User: The target is a TF-B3 domain-containing protein from Saliceae, possibly just one domain of it. One of its loops carries a phenylalanine, with greasy residues on one side and basic ones on the other. How do changes to a 91-residue minibinder fare against this protein?

Target sequence: MEVFNKELKDTDIQFRFSFPSRSLRYLDFAGDFFVDLKVKDSSGKLRVIRCRKRDGDYDKPVLSKGWLQFVADYELRVGDMAVLLREDDHLLGSQFRIEAKRKIILFRKEVWGDVPRAN

Starting binder: SFREKLKKLPEEDRKDALNALEFLLENIRSRPEERKEEFFERFLKQGGPFELFKKGFREMAKKAKKEEGESEGEFIERVFRLMVEEAREVQ

A model of the two together, with the target as the first chain:
Amino acid sequence: MEVFNKELKDTDIQFRFSFPSRSLRYLDFAGDFFVDLKVKDSSGKLRVIRCRKRDGDYDKPVLSKGWLQFVADYELRVGDMAVLLREDDHLLGSQFRIEAKRKIILFRKEVWGDVPRAN
Amino acid sequence: SFREKLKKLPEEDRKDALNALEFLLENIRSRPEERKEEFFERFLKQGGPFELFKKGFREMAKKAKKEEGESEGEFIERVFRLMVEEAREVQ
Repeated sequence: MEVFNKELKDTDIQFRFSFPSRSLRYLDFAGDFFVDLKVKDSSGKLRVIRCRKRDGDYDKPVLSKGWLQFVADYELRVGDMAVLLREDDHLLGSQFRIEAKRKIILFRKEVWGDVPRAN
Repeated sequence: SFREKLKKLPEEDRKDALNALEFLLENIRSRPEERKEEFFERFLKQGGPFELFKKGFREMAKKAKKEEGESEGEFIERVFRLMVEEAREVQ
């Protein structure tokens, strides 16, 4: 299932990813102010990406630990799209996948293509 | 022919076509979790602006012919590479 798709803004690229609040329902914080997600990217690399609540008291979470490395590895830029997917397994629990998309122009139309890993 | 169809495009459209083909070739090379045949199936489901590329692929695949020992995935990638080369030559 899709947890989010979000077009990246400058702050998402430079500092931390603003996690969509409505997507919190797909995460289990288990009473903590953060959860470490085990995420596989399109290159097959397993990553740990932390989703945390800002200032501990707010419902506006961010992706912090691990996020900027993903940005760097894919050389993501403003206007690219990040897509987080959750796959549930009866034996293994929830598994996450992350993809990046980029607009390209073909015959005067915008189409979304997969961003290849750069690094 | 695919080459002739590319030559008939306005210069800006030829540049966009080359960029899109280079992007497709880079995608097929950089996704080890997806078999190249699976990528190709997704490509065949594309419509609209991709129709020229699908026709071009069929034409180039007939000319190129699969080589002895070449997997289906290797052949698919080679045909995309040939399409990129054609697009570069008409710039």

Model: All structures and effects on binding here are computed by a model, and none is measured. Each design alters the working design, the best so far, and is compared with it. At first that is the starting binder, which the model cannot place on the target with confidence.

User: What does Glu26Ala do, in the binder's second helix?

Model: It scores far above the start and becomes the working design. The binder now has a credible pose, with Ala26 resting against target Pro116. A methyl group probably suits that nonpolar ring better than a long, charged glutamate.

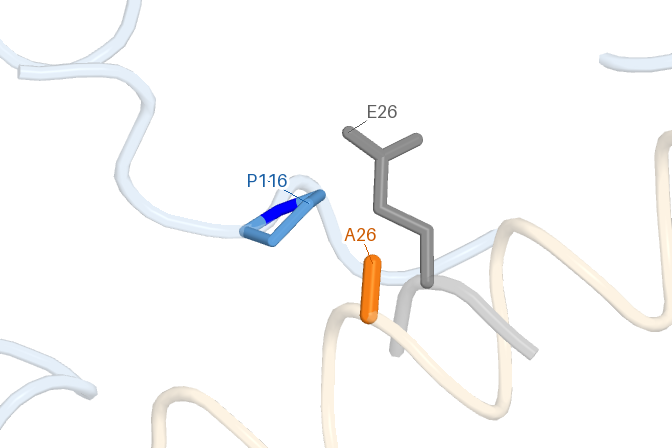
Glu26Ala beside target Pro116, with the old side chain in gray, the new one in orange and target residues in blue. Dashes in these pictures mark polar contacts in a single prediction; the text goes by what most predictions agree on, which may be fewer bonds.

User: What about Pro32Ser + Lys55Glu?

Model: The pair scores below the working design. Binder Pro32, in a loop, lies against target Ser43 and Gly44, whereas the serine makes a backbone-to-backbone hydrogen bond with target Ser42. Binder Glu38 also ends up near target Glu99, a potentially repulsive pairing. Position 55, in the fourth helix, has no lasting target contact with either residue.

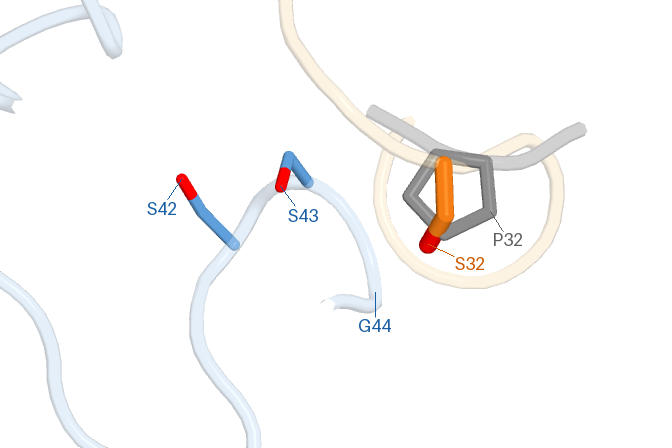
Pro32Ser with target Ser42, Ser43 and Gly44.

User: And Phe23His + Arg31His?

Model: This design falls far below, with no reliable pose. In the working design, Phe23 on the second helix nestles against target Arg102 and the stretch from Gly113 to Pro116, while the loop residue Arg31 forms salt bridges with target Glu99 and Asp114. Histidine is more polar than phenylalanine and, unlike arginine, mostly uncharged, so either change could be responsible.

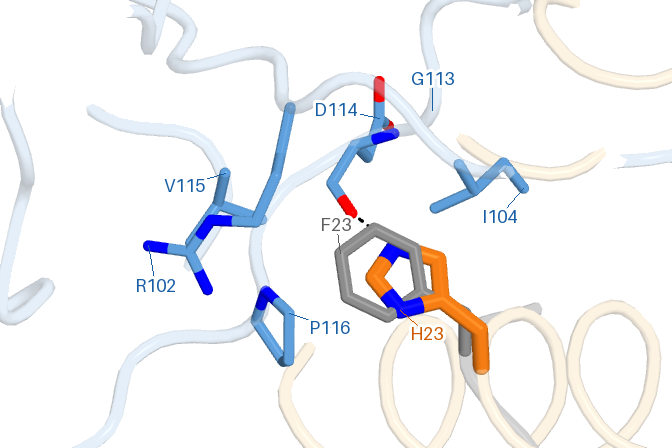
Phe23His with target Arg102, Ile104 and Gly113 through Pro116.

User: How does Glu33Asp fare, in the third helix?

Model: It scores far below the working design. Glu33 has no steady partner, and the shorter aspartate gains a salt bridge with target Lys40. However, binder Pro32 loses target Gly44, and binder Phe39 loses target Asp114. The new bridge may come at the price of nearby packing.

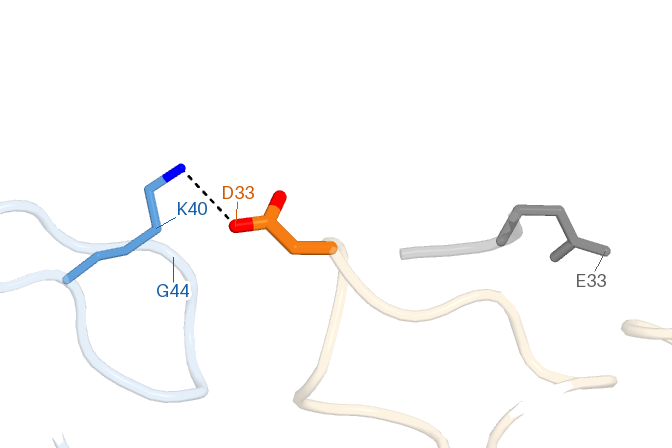
Glu33Asp with target Lys40 and Gly44, the old binder laid onto the new pose.

User: What happens with Arg31Met + Glu51Asp?

Model: The design scores about level, so neither change is kept. Methionine gives up the salt bridges to target Glu99 and Asp114 and only grazes target Ser42. Position 51, in the fourth helix, has no steady contact before or after. Those bridges apparently matter less than they look.

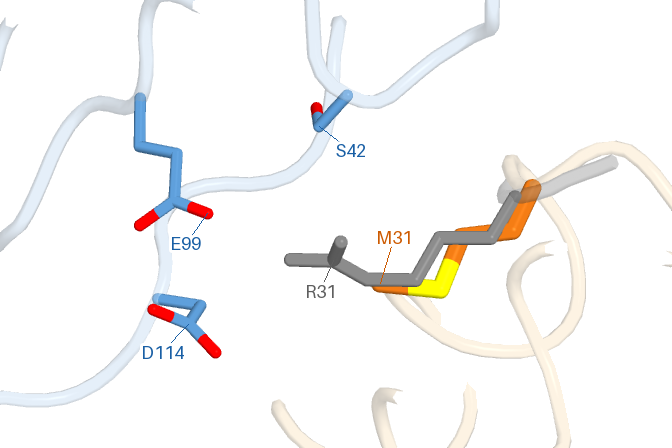
Arg31Met with target Ser42, Glu99 and Asp114.

User: And Pro32Ser alone?

Model: It comes in below the working design. Packing on target Ser43 and Gly44 again gives way to the backbone bond with Ser42, and binder Glu38 again approaches target Glu99. In this setting, the serine is enough to cause a drop without Lys55Glu.

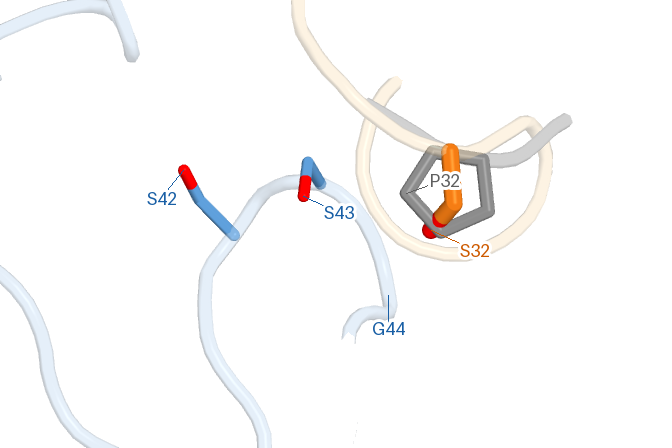
Pro32Ser on its own, with target Ser42, Ser43 and Gly44.

User: What comes of Glu41Arg + Met60Ile?

Model: The result is essentially unchanged. These positions, in the third and fourth helices, have no consistent contact with the target in either design, which may be why even a charge reversal hardly registers.

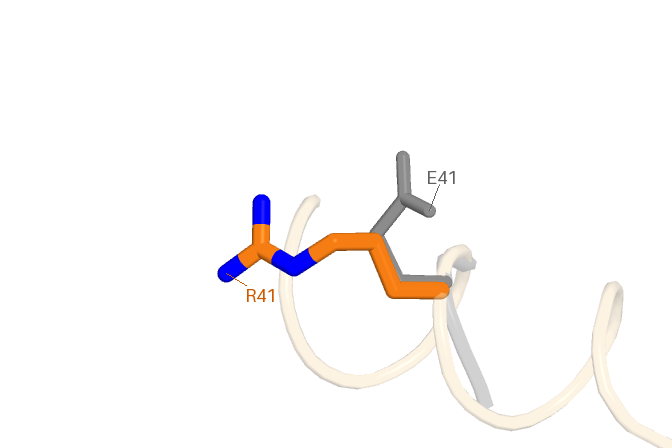
Glu41Arg, with no target residue close enough to be drawn.

User: How about Ser30Tyr + Leu52Val?

Model: They score about even with the working design. Ser30, at the end of the second helix, brushes target Ser42, Ser43, Pro116 and Arg117, and the larger tyrosine only skims Ser43 and Arg117. Valine at 52 keeps the leucine's contact with target Phe107, the loop phenylalanine, though binder Asp13 loses its own. The added ring seems to find nothing to fill.

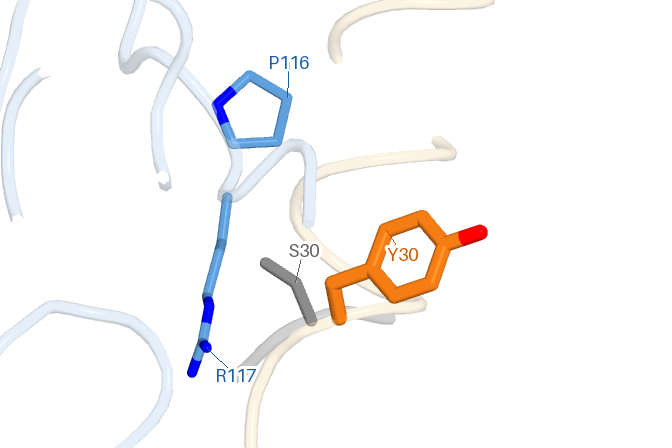
Ser30Tyr with target Pro116 and Arg117.

User: What does Leu24His + Asn27Ala do, both in the second helix?

Model: This pair scores above and becomes the working design, alongside Ala26. Leu24 has no steady contact, while histidine lightly touches target Ile104. Asn27 hydrogen-bonds to the backbone of target Asp114 and lies against Asp114 and Pro116; alanine keeps only the packing on Asp114. Binder Ser30 now settles onto Pro116, while binder Ala20 eases off target Leu106. The helix may seat better, but neither change can be credited alone.

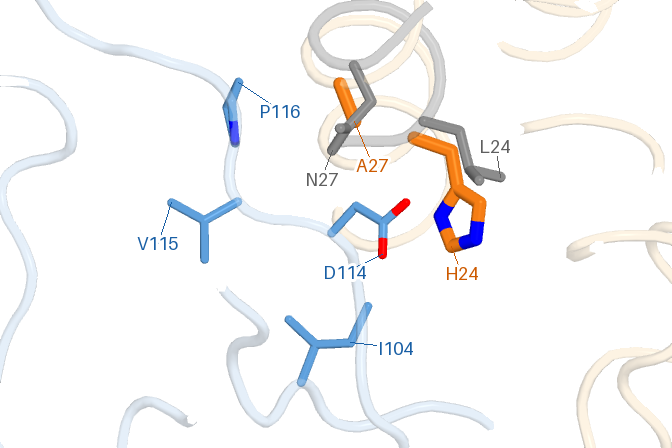
Asn27Ala and Leu24His with target Ile104, Asp114, Val115 and Pro116.

User: And Ala17Lys + Ala20Glu, earlier in that helix?

Model: The design drops far below, and its pose becomes uncertain. Ala17 sits against target Phe107, and Ala20 just reaches target Ile104 and Leu106. Long, charged side chains are probably hard to accommodate against this greasy patch.

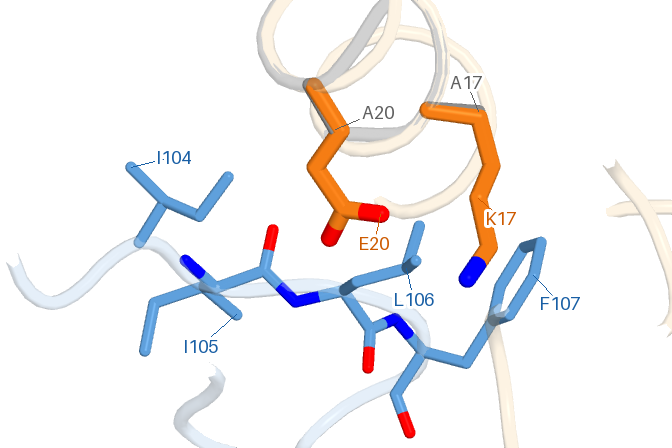
Ala20Glu and Ala17Lys laid onto the earlier pose, with target Ile104, Ile105, Leu106 and Phe107.

User: What about Ala27Tyr + Arg35Ser?

Model: It scores much the same, and the working design stays. Tyrosine leans on target Asp114 as alanine does. Serine at 35, in the third helix, removes both a contact and a like-charge pairing with target Arg97. Binder Glu33 gains bonds to target Lys40 and Ser42, but Ala26 loses target Pro116 and Arg31 loses its bridge to Asp114. Gains and losses may cancel.

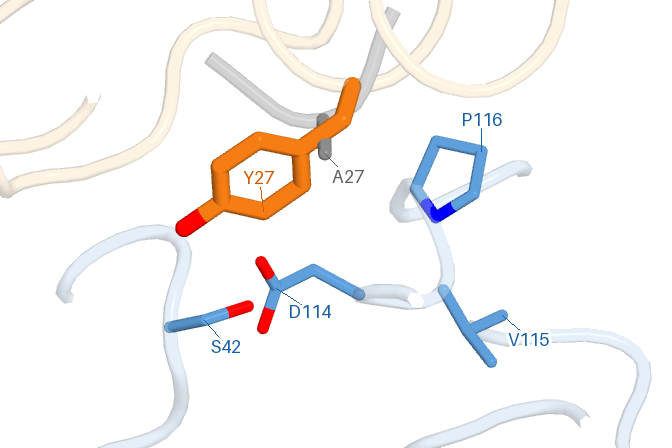
Ala27Tyr with target Ser42, Asp114, Val115 and Pro116.

User: How does Asp16Phe + Ala17Gln turn out?

Model: Far below the working design, with no dependable placement. On the second helix, Asp16 rests against target Ile105 and Ala17 against target Phe107. Both replacements are larger, so crowding is plausible, though the blame cannot be divided.

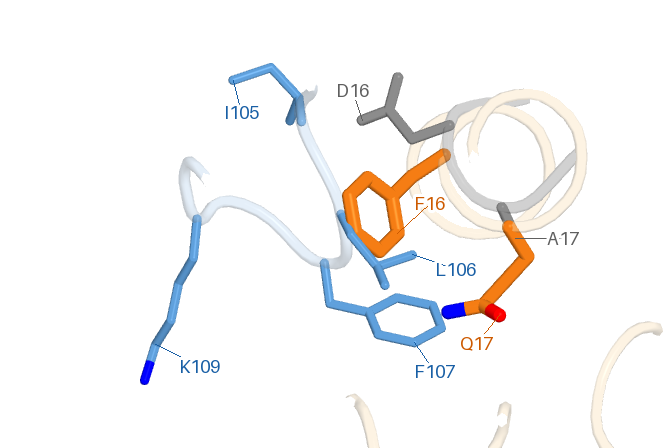
Asp16Phe and Ala17Gln laid onto the earlier pose, with target Ile105, Leu106, Phe107 and Lys109.

User: And Arg31Pro + Phe50Tyr?

Model: These also score far below. Proline forfeits the bridges to target Glu99 and Asp114 and just brushes Ser42 and Ser43. In the fourth helix, Tyr50 keeps the phenylalanine's contacts with target Leu106 and Val111 and adds a hydrogen bond to the backbone of target Trp112. Since methionine at 31 loses the same bridges with little effect, a constrained loop or a poorly accommodated hydroxyl is a likelier cause.

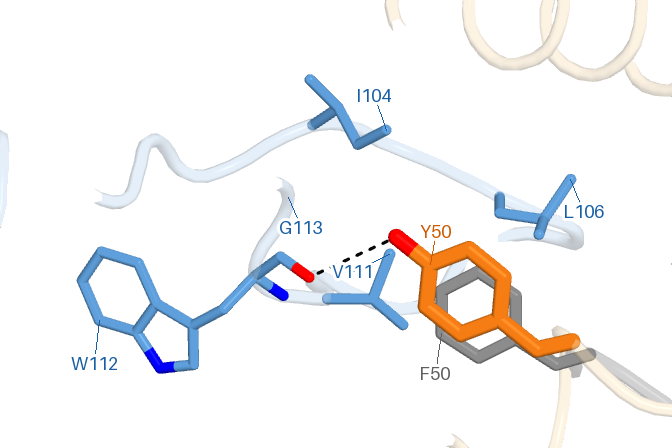
Phe50Tyr with target Ile104, Leu106, Val111, Trp112 and Gly113.

User: What is the effect of Ala26Val + Phe53Arg?

Model: The design lands far below, and the model no longer settles on a pose. Ala26 lies against target Pro116, and Phe53, in the fourth helix, against target Leu106. Branched valine may crowd the first contact, or arginine may spoil the second by bringing charge to a nonpolar surface.

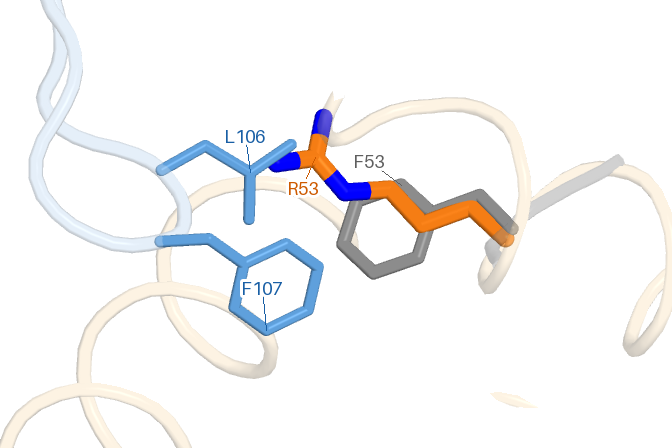
Phe53Arg laid onto the earlier pose, with target Leu106 and Phe107.

User: What about Ala20Leu?

Model: It scores far below the working design. Leucine turns a glancing contact with target Ile104 and Leu106 into real packing, and binder Phe53 gains target Phe107. Yet binder Ala17 loses Phe107, Phe23 loses target Arg102, and Pro49 loses target Lys109. The extra bulk probably acts as a wedge, despite its suitable chemistry.

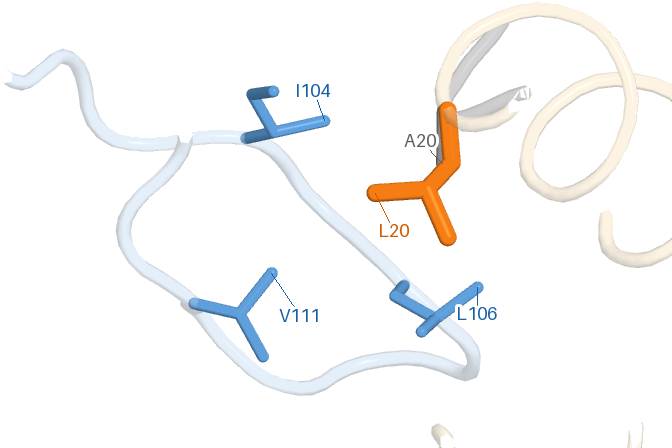
Ala20Leu with target Ile104, Leu106 and Val111.

User: And Arg31Met + Pro32Ser?

Model: Together they score above the working design, and both are carried forward. Met31 lies against target Asp114 in place of the arginine's salt bridges, and Ser32 trades packing on target Ser43 and Gly44 for the backbone bond with Ser42. Binder Ala27 gains target Pro116, and Ser30 touches target Arg117 and hydrogen-bonds to its backbone, though binder Phe39 and Arg42 lose Asp114. Neither change helped in the earlier designs, so the gain may depend on their pairing, on the His24 and Ala27 now present, or on both.

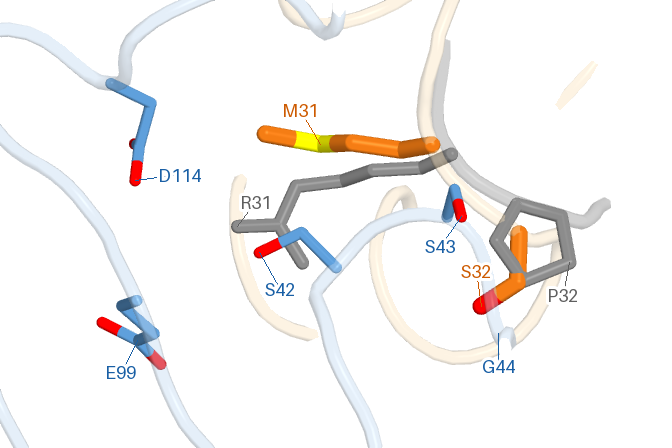
Arg31Met and Pro32Ser with target Ser42, Ser43, Gly44, Glu99 and Asp114.

User: How does Ala17Leu + Ala27Trp do?

Model: This one scores far below. The binder adopts a different pose, with Leu17 on target Phe15 instead of Phe107, and Trp27 on target Ala72 instead of Asp114 and Pro116. The original fit probably cannot hold this much bulk. Tyrosine at 27 was tolerated, which casts some suspicion on position 17 without settling it.

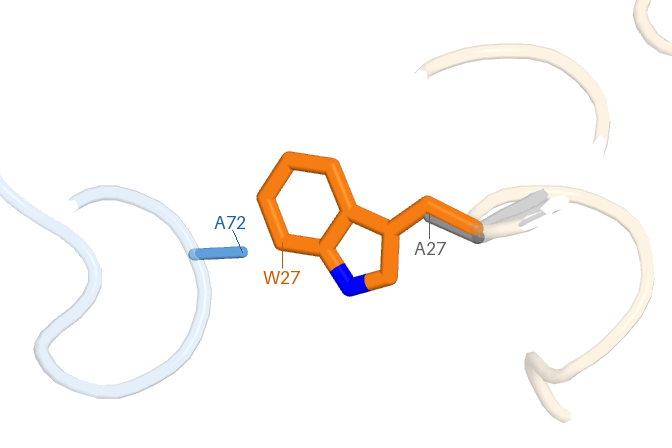
Ala27Trp with target Ala72, the old binder laid onto the new pose.

User: What does Phe23Leu do?

Model: It scores about level and is not adopted. Leucine keeps target Ile104, Gly113 and Pro116 but gives up Arg102, Asp114 and Val115. A nonpolar side chain seems sufficient here, even without a ring.

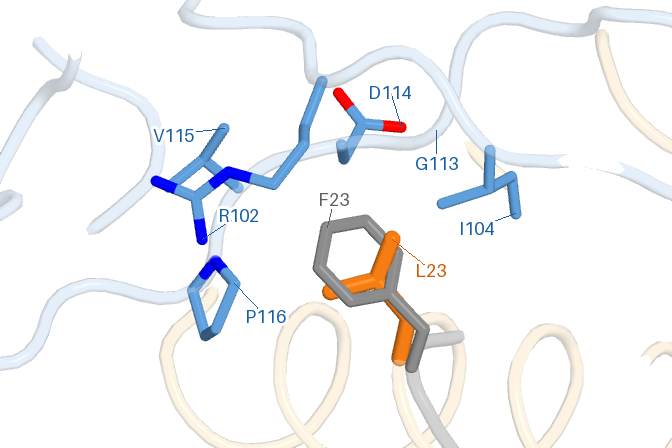
Phe23Leu with target Arg102, Ile104 and Gly113 through Pro116.

User: And Phe23Tyr?

Model: Tyrosine scores below phenylalanine. It keeps most of the packing, loses target Val115 and hydrogen-bonds to the backbone of target Asp114. Binder Asp16 also gains bonds to the backbone of target Phe107 and Arg108. The contacts do not readily explain the drop, though burying a hydroxyl may cost more than these bonds repay.

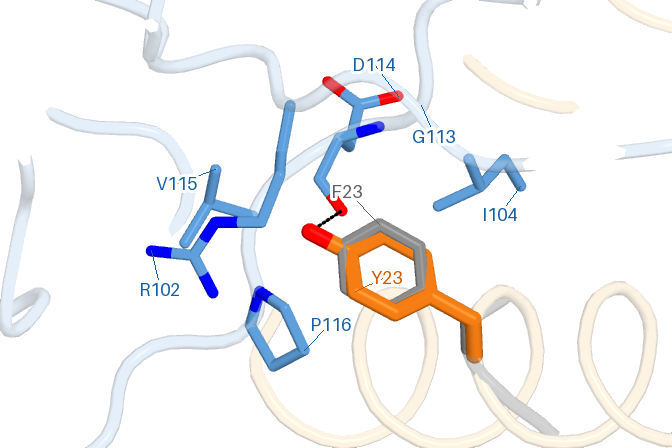
Phe23Tyr with target Arg102, Ile104 and Gly113 through Pro116.

User: Which design is best overall?

Model: The one carrying Leu24His + Glu26Ala + Asn27Ala + Arg31Met + Pro32Ser. It scores far above the start, and its interface is predicted with confidence.

Final binder: SFREKLKKLPEEDRKDALNALEFHLAAIRSMSEERKEEFFERFLKQGGPFELFKKGFREMAKKAKKEEGESEGEFIERVFRLMVEEAREVQ

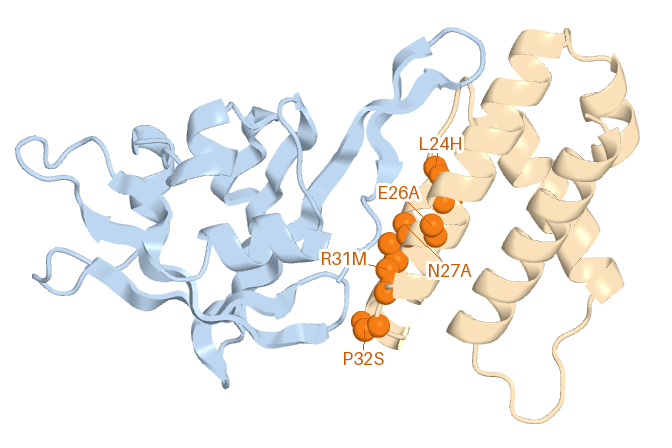
The whole final complex, with the target in pale blue, the binder in pale orange and the side chains that differ from the start as orange spheres.

User: So what does this target want from a binder?

Model: The predictions favor close, largely nonpolar packing on two patches. Target Phe107 is surrounded by binder Leu9, Asp13, Ala17, Pro49 and Leu52, with Asp13 also bridging to target Arg108. Beside it, binder Phe50 and Phe53 cover target Leu106, and Asp16 rests on Ile105. Alanine is favored at 17 and 20, since every design enlarging either scores far below.

On the second patch, target Gly113 to Arg117, the predictions favor phenylalanine or leucine at binder position 23 and alanine at 26. Alanine at 27 and serine at 30 fit against target Pro116, though these positions seem more forgiving. Met31 and Ser32 are favored as a pair in this background, with backbone bonds from binder Ser30 to target Arg117 and from Ser32 to target Ser42. Salt bridges complete the modelled interface: binder Arg35 with target Glu99 and Asp114, binder Arg42 with Glu99, and binder Glu38 with target Arg97.

The predictions argue against bulk or charge at the tight alanine positions, polar rings at 23, and adding a hydrogen bond or salt bridge at the expense of the surrounding fit.